# Side-chain changes in a minibinder against a bacterial DUF2063 protein

A tryptophan, projecting from a helix toward a neighbouring stretch of β-strands, was the landmark of the site studied on this bacterial DUF2063 domain-containing protein. Aromatic and aliphatic side chains lay around it, with histidines and arginines nearby. The binder was a helical protein of 74 residues.

Target sequence: MRPSPATNLSWLLSARVFLPGSPPSSLPLSAAQAAGAGLALAATPARLHPSAHLFWFDWTAPSLWLAHRYPSEQQDLSWRSEPEGLLIHRPGAEVRARRLSRTEWVFLDACRKGRPFGVASLAARSVRPMADISSLFADLIALGSFDSAGLRSHRP

Starting binder sequence: MTAKEIVEKIKELGLDIPEEEVKRFMEILDKRKPEPSDSFYLKNIISAAQLILVEENLDDPDFSEEGQELIKKL

Predicted structure:
Amino acid sequence: MRPSPATNLSWLLSARVFLPGSPPSSLPLSAAQAAGAGLALAATPARLHPSAHLFWFDWTAPSLWLAHRYPSEQQDLSWRSEPEGLLIHRPGAEVRARRLSRTEWVFLDACRKGRPFGVASLAARSVRPMADISSLFADLIALGSFDSAGLRSHRP
Amino acid sequence: MTAKEIVEKIKELGLDIPEEEVKRFMEILDKRKPEPSDSFYLKNIISAAQLILVEENLDDPDFSEEGQELIKKL
């Protein structure tokens, strides 16, 4: 039943043993923690929540999956022929997902690579110079996108 | 393309998705784009099927890295 992991996703079913009853090993970064870091946040290396997965598609797969997964929330989904990103994660008890613009994806990708939040902001603005980074960051914090443990690396 | 034909193509890639799920994806796509090409069906449905598996395995660090590599190959 478990074929080689090289080409077959059925191996993925064995990992379900780790989901139920596993304690959260990391809490998501809260708005209060970000506010408490203040101006130092820009220099703080970012860390995504350990469950976070980022994707970039040249097609509408995120919209298709979201419409299937959350049918009541996607009744008026407008299909675009433009590329789409996706953040999918489980920061608490339930899976959460967000379709990503190019700007949001670039920000999160920089954070996935451990860049400081300020560097991630510059990367996002290289894509969209007029980007409202404060709103983008607040939305991503509310989704539980980041690891609270990332602030400890700057606290000695 | 029929749902059965799509299921067979998906199995060639190592994914095992029930025909019912493929039919649901096709229904959603048909509502949004009146006459999608076979290529449009295949790439969207394959990617969405992989996202189902990603969702089921979010806490597995081995899957996280491996799953991202598989999606990049599509």
């Amino acid at each position: 039943m478990r074929p080689s992991p090289a080409t077959n996703l059925s191996w993925l079913l064995s990992a379900r043993v780790f989901l139920p009853g596993s304690p959260p090993s990391s809490l998501p970064l809260s708005a209060a923690q970000a506010a408490g870091a203040g101006l130092a946040l820009a220099a703080t290396p970012a860390r995504l929540h350990p469950s976070a997965h980022l994707f970039w598609f040249d097609w509408t797969a995120p919209s298709l999956w979201l419409a299937h997964r959350y049918p009541s929330e996607q009744q008026d989904l407008s299909w675009r022929s433009e590329p789409e990103g996706l953040l999918i994660h489980r920061p608490g008890a339930e899976v959460r997902a967000r379709r990503l613009s190019r700007t949001e994806w670039v920000f999160l990708d920089a954070c996935r690579k451990g860049r400081p939040f300020g560097v991630a902001s510059l990367a996002a603005r290289s894509v969209r110079p007029m980007a409202d980074i404060s709103s983008l960051f607040a939305d991503l914090i509310a989704l539980g996108s980041f690891d609270s443990a990332g602030l400890r690396s700057h606290r000695p | 393309m029929t749902a059965k034909e799509i299921v067979e193509k998906i199995k060639e890639l190592g994914l095992d998705i029930p025909e019912e799920e493929v039919k649901r994806f096709m229904e959603i796509l048909d509502k949004r784009k009146p006459e999608p090409s076979d290529s449009f069906y295949l790439k969207n449905i394959i990617s969405a099927a992989q996202l189902i598996l990603v969702e089921e395995n979010l806490d597995d660090p081995d899957f996280s890295e491996e799953g991202q590599e598989l999606i990049k190959k599509l």

All structures and outcomes were computed rather than measured, the effect of each change being deduced from a model of the complex. Each step altered the best design up to that point, called the parent, and was judged against it.

## R32Y+L58Q

The first step changed two binder loop residues. R32 rested on target W79, while L58 lay among target H53, I88, H89, R90 and V95. The variant was predicted to bind far worse and was dropped. It had no reliable pose from which to read contacts. A polar glutamine may have suited the leucine's partly hydrophobic pocket poorly, but the tyrosine could also have been responsible.

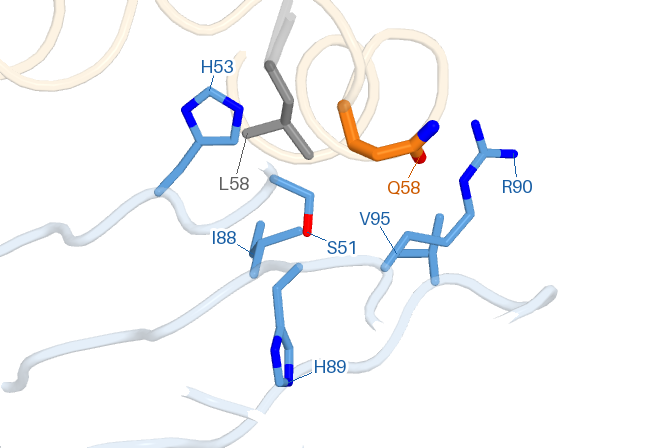
Binder L58Q beside target H53, I88, H89, R90 and V95, with the old side chain gray, the new one orange and target residues blue. The close-ups each come from a single predicted structure, whose polar contacts are dashed; the description keeps to bonds found in a majority of the models.

## L51F+D59E

Binder L51, on helix 3, sat against target F55, F57, W65 and L86, and binder D59 formed a salt bridge with target R90. With both replaced, the design was predicted to bind worse, so the parent stayed. The model could not place the variant with confidence. Phenylalanine might have crowded the aromatic cluster, or the longer glutamate might have misaligned the salt bridge; the step did not separate these possibilities.

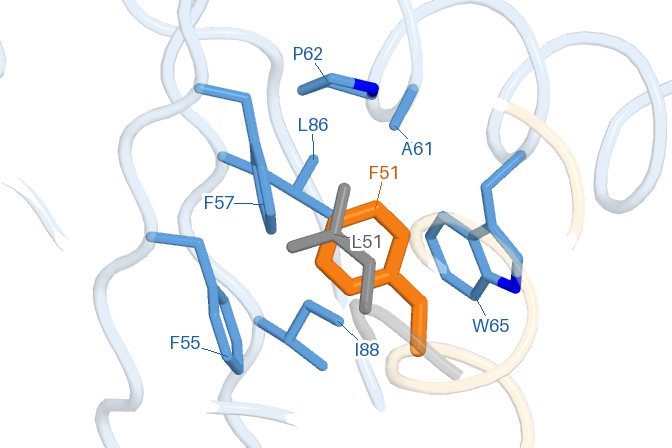
Binder L51F among target F55, F57, W65 and L86.

## Q50K

Q50, also on the binder's third helix, had no persistent contact with the target. Lysine here was predicted to bind worse and was not kept. The pose shifted, although the lysine made no lasting contact either, leaving the loss unexplained by the contacts.

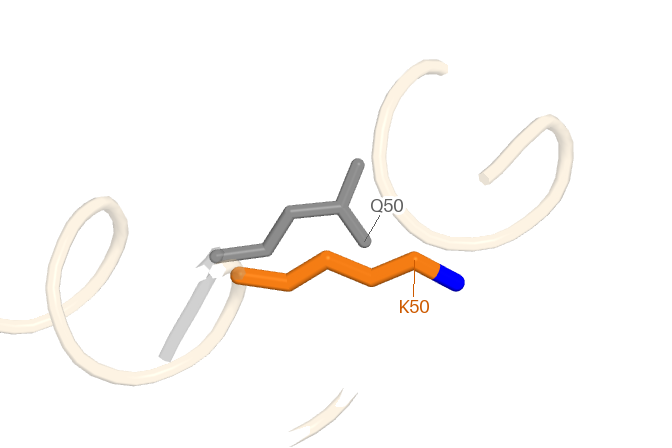
Binder Q50K, with no target residue near enough to draw.

## L70M

On helix 4, binder L70 likewise had no regular partner on the target. The methionine variant was predicted to bind about as well as the parent, which was retained. In a shifted pose, M70 reached target W11. Methionine packs readily against aromatic rings, but this peripheral contact apparently added little.

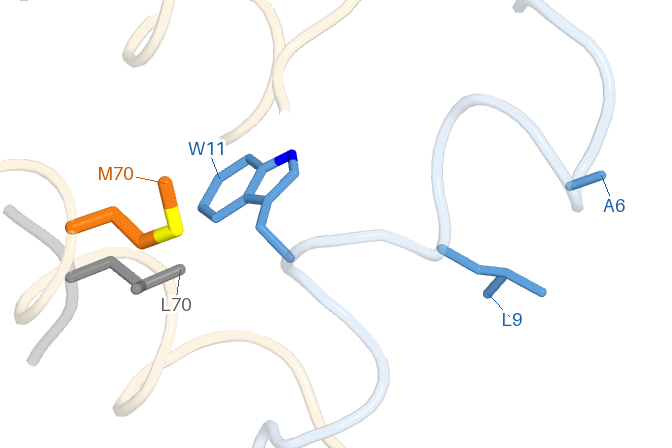
Binder L70M near target A6, L9 and W11.

## S64D

Binder S64, on helix 4, lay against target H53 and hydrogen-bonded to it. The aspartate variant was predicted to bind better and became the parent. D64 preserved both interactions, and binder Q68 gained a hydrogen bond to the backbone of target L54. A carboxylate is a strong acceptor for a histidine NH, and may have steadied this helix against the target's strand.

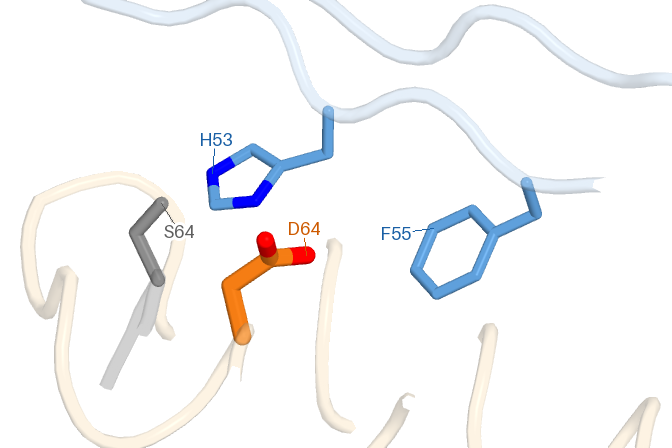
Binder S64D beside target H53 and F55.

## Q68V

Besides bonding to the backbone of target L54, binder Q68 leaned on target F55. Replacing it with valine gave a design predicted to bind far worse, and glutamine was kept. No dependable pose emerged. Valine is short and has no hydrogen-bonding group in its side chain, so it probably could not replace the link to the strand.

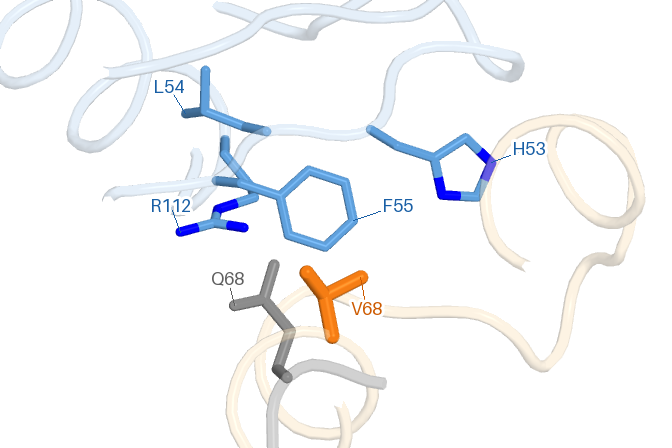
Binder Q68V with target H53, L54, F55 and R112.

## R24A

The long side chain of binder R24, on helix 2, lay against target H68. Cut back to alanine, it yielded a variant that was predicted to bind worse and was discarded. A24 only grazed the histidine, the pose moved, and binder Q68 lost its bond to the backbone of target L54. The arginine's reach may therefore have helped to seat the binder as a whole.

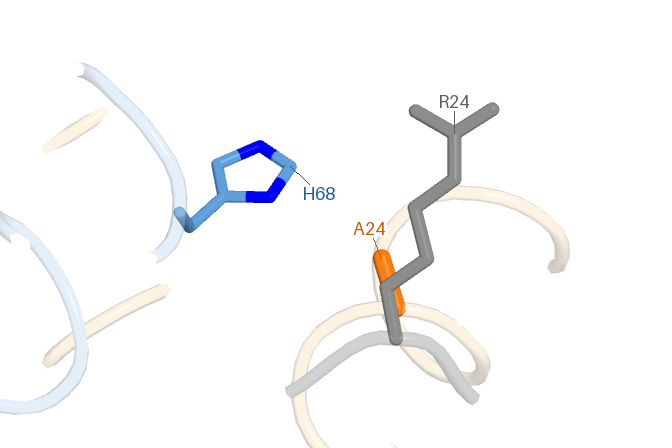
Binder R24A beside target H68.

## L58I

In the current parent, binder L58 contacted target H53, H89, R90 and V95, and its backbone hydrogen-bonded to that H53. With isoleucine the design was predicted to bind better, and the change was carried forward. The pose adjusted, and I58 kept those interactions while also touching target I88. Branching closer to the backbone seemed to fit the pocket more fully without giving up hydrophobic character.

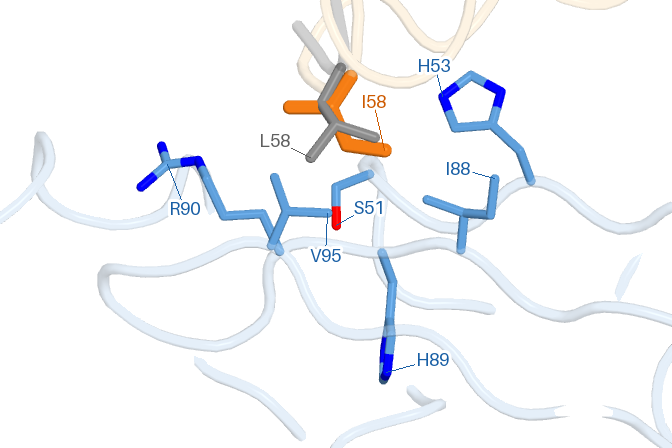
Binder L58I among target H53, I88, H89, R90 and V95.

## F25I+E55D

Binder F25, on helix 2, covered target L64 and H68. Binder E55, on helix 3, touched target W65, R69 and V95, forming a salt bridge with the arginine. Together the changes produced a design predicted to bind better, which became the parent.

I25 kept the same partners, and D55 held on to target W65 and the R69 salt bridge but no longer reached V95. Binder I52 now met target H68, while binder N44 gained contact with target L64 and lost a hydrogen bond to the backbone of target A61. The smaller side chains may have let the binder settle closer to the target helix, though neither change could be credited alone.

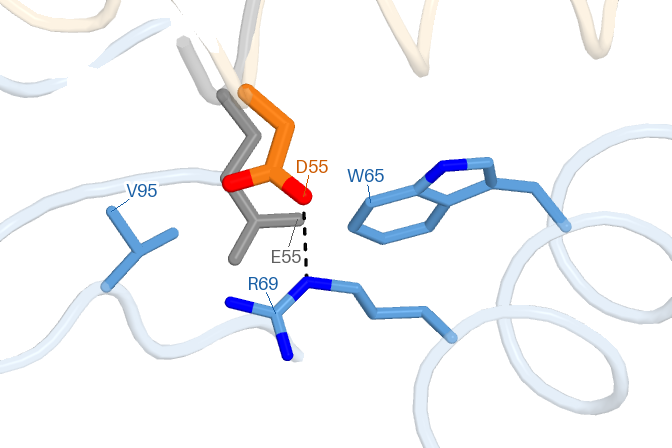
Binder E55D with target W65, R69 and V95.

## R32I

By now binder R32 rested on target L77 and W79, with hydrogen bonds to target T60 and the L77 backbone. Isoleucine was predicted to bind much as the parent did and was not adopted. I32 lost the hydrogen bonds but still touched both hydrophobic residues, suggesting that nonpolar packing could serve about equally well here.

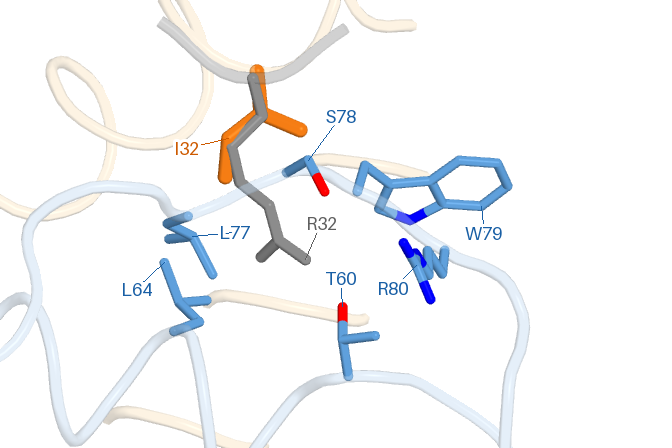
Binder R32I near target T60, L77 and W79.

## E21T

Binder E21, on helix 2, was hydrogen-bonded to target H68. Threonine left predicted binding essentially unchanged, and the parent stood. T21 scarcely reached the histidine; contacts also lapsed between binder I25 and target H68, and between binder N44 and target W79. The glutamate's bond seemed dispensable, perhaps because water competed for it.

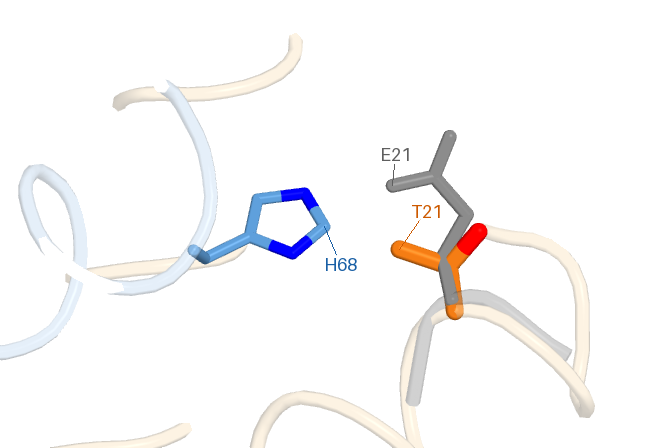
Binder E21T beside target H68.

## E8K

This change reversed the charge of binder E8, a helix 1 residue with no sustained target contact. The variant was predicted to bind neither better nor worse and was set aside. K8 also stayed clear of the target, which probably explained the indifference, although binder N44 lost its contact with target W79.

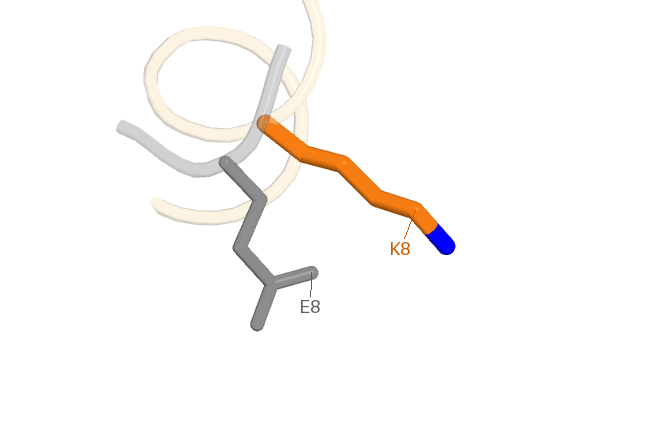
Binder E8K, with no target residue close enough to show.

## I52Q+F63M

Binder I52, on helix 3, lay against target H68, whereas binder F63, on helix 4, had no stable target contact. The double variant was predicted to bind far worse and was rejected. Its placement was too uncertain to interpret. Either change removed a hydrophobic side chain that might have supported the interface or the binder's own fold.

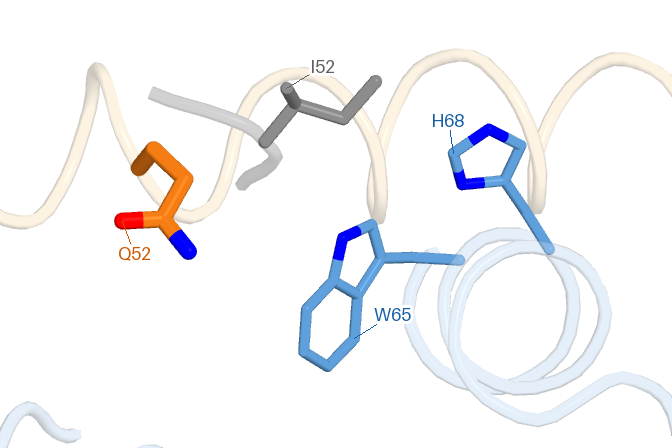
Binder I52Q, from I52Q+F63M, near target W65 and H68.

## I52Q

Here binder I52, the neighbour of target H68, was changed alone, with F63 intact. This design too was predicted to bind far worse, so isoleucine remained. Again there was no trustworthy pose. The glutamine was thus sufficient for a large loss, plausibly by putting a polar amide where nonpolar packing was needed; the effect of F63M alone remained unknown.

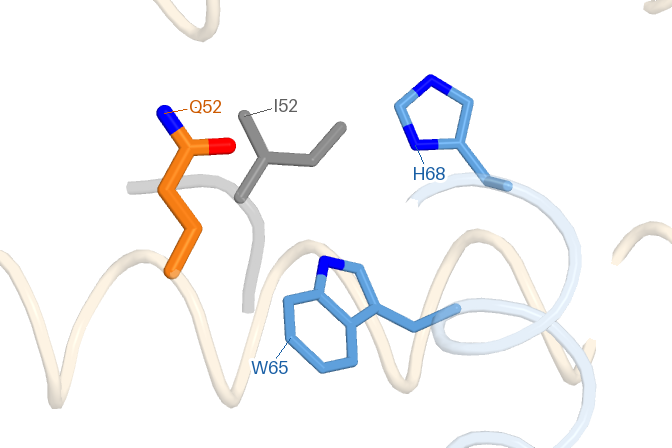
Binder I52Q on its own, near target W65 and H68.

## L53F

The adjacent binder residue, L53, had no consistent contact with the target. A phenylalanine there was predicted to bind far worse and was not retained. F53 reached target L12 and binder N44 regained its bond to the backbone of target A61, but binder I71 came away from target F55. The bulky ring may have disturbed the seating of helix 4, although these contacts hardly accounted for so large a loss.

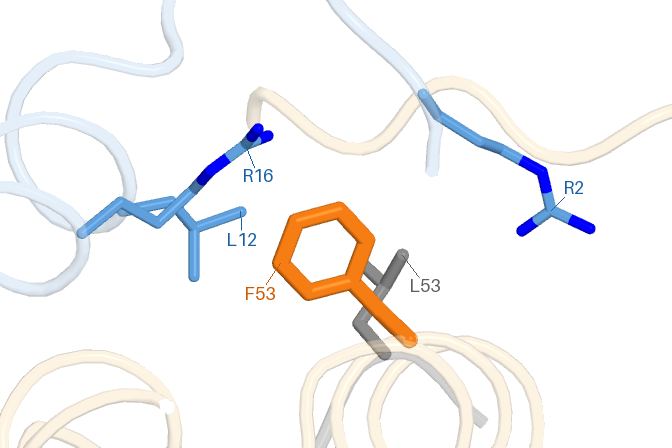
Binder L53F with target R2, L12 and R16.

## R32E

Binder R32, which packed on target L77 and W79 and hydrogen-bonded to T60 and the L77 backbone, was changed to glutamate. The result was predicted to bind far worse, and arginine stayed. The binder took a different pose, with E32 touching only target W79. Since isoleucine had been tolerated without those hydrogen bonds, the likelier cause was a negative charge beside hydrophobic side chains and a backbone carbonyl.

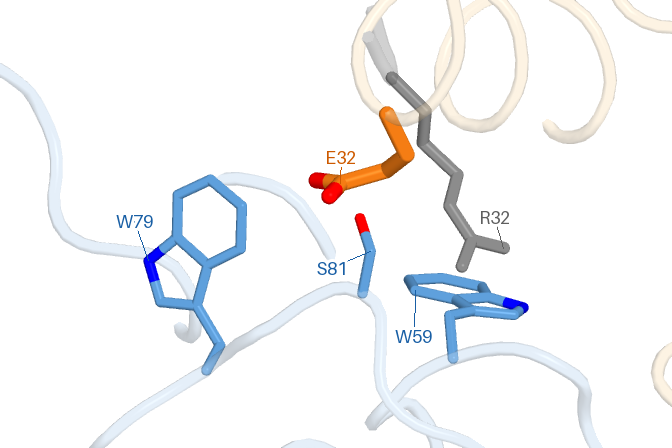
Binder R32E with target W59, W79 and S81.

## The resulting design

The best design overall carried F25I+E55D+L58I+S64D. It was predicted to bind far better than the starting binder, and its interface was modelled with confidence.

Final binder sequence: MTAKEIVEKIKELGLDIPEEEVKRIMEILDKRKPEPSDSFYLKNIISAAQLILVDENIDDPDFDEEGQELIKKL

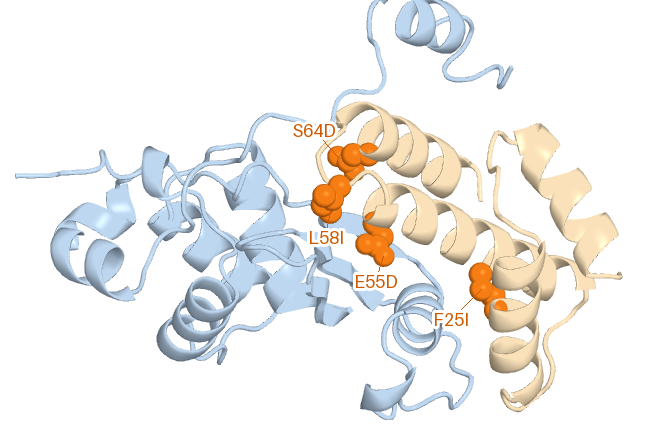
The final complex, with the target pale blue, the binder pale orange and the side chains that differ from the start as orange spheres.

## What the predictions favor

The predictions favored a largely aliphatic binder surface against the target's aromatic residues. Binder L51 occupied the cluster of target F55, F57, W65 and L86, flanked by binder S47, V54 and I71. Binder I25 and I28 covered target L64 and H68, and that histidine was best served by a long side chain at binder position 24 and a nonpolar one at 52. Isoleucine at binder position 58 was preferred to leucine in the pocket by target I88 and V95.

Around this core, the preferred design paired binder D64 with target H53 and binder Q68 with the backbone of target L54. Binder D55 and D59 met target R69 and R90, though neither salt bridge was tested in isolation. Near target L77 and W79, binder position 32 accepted arginine or isoleucine.

The changes to avoid, by prediction, were an acid at binder position 32, glutamine at 52, valine at 68 and alanine at 24. Lysine at 50 and phenylalanine at 53 were also disfavored, even though the residues they replaced had no steady hold on the target.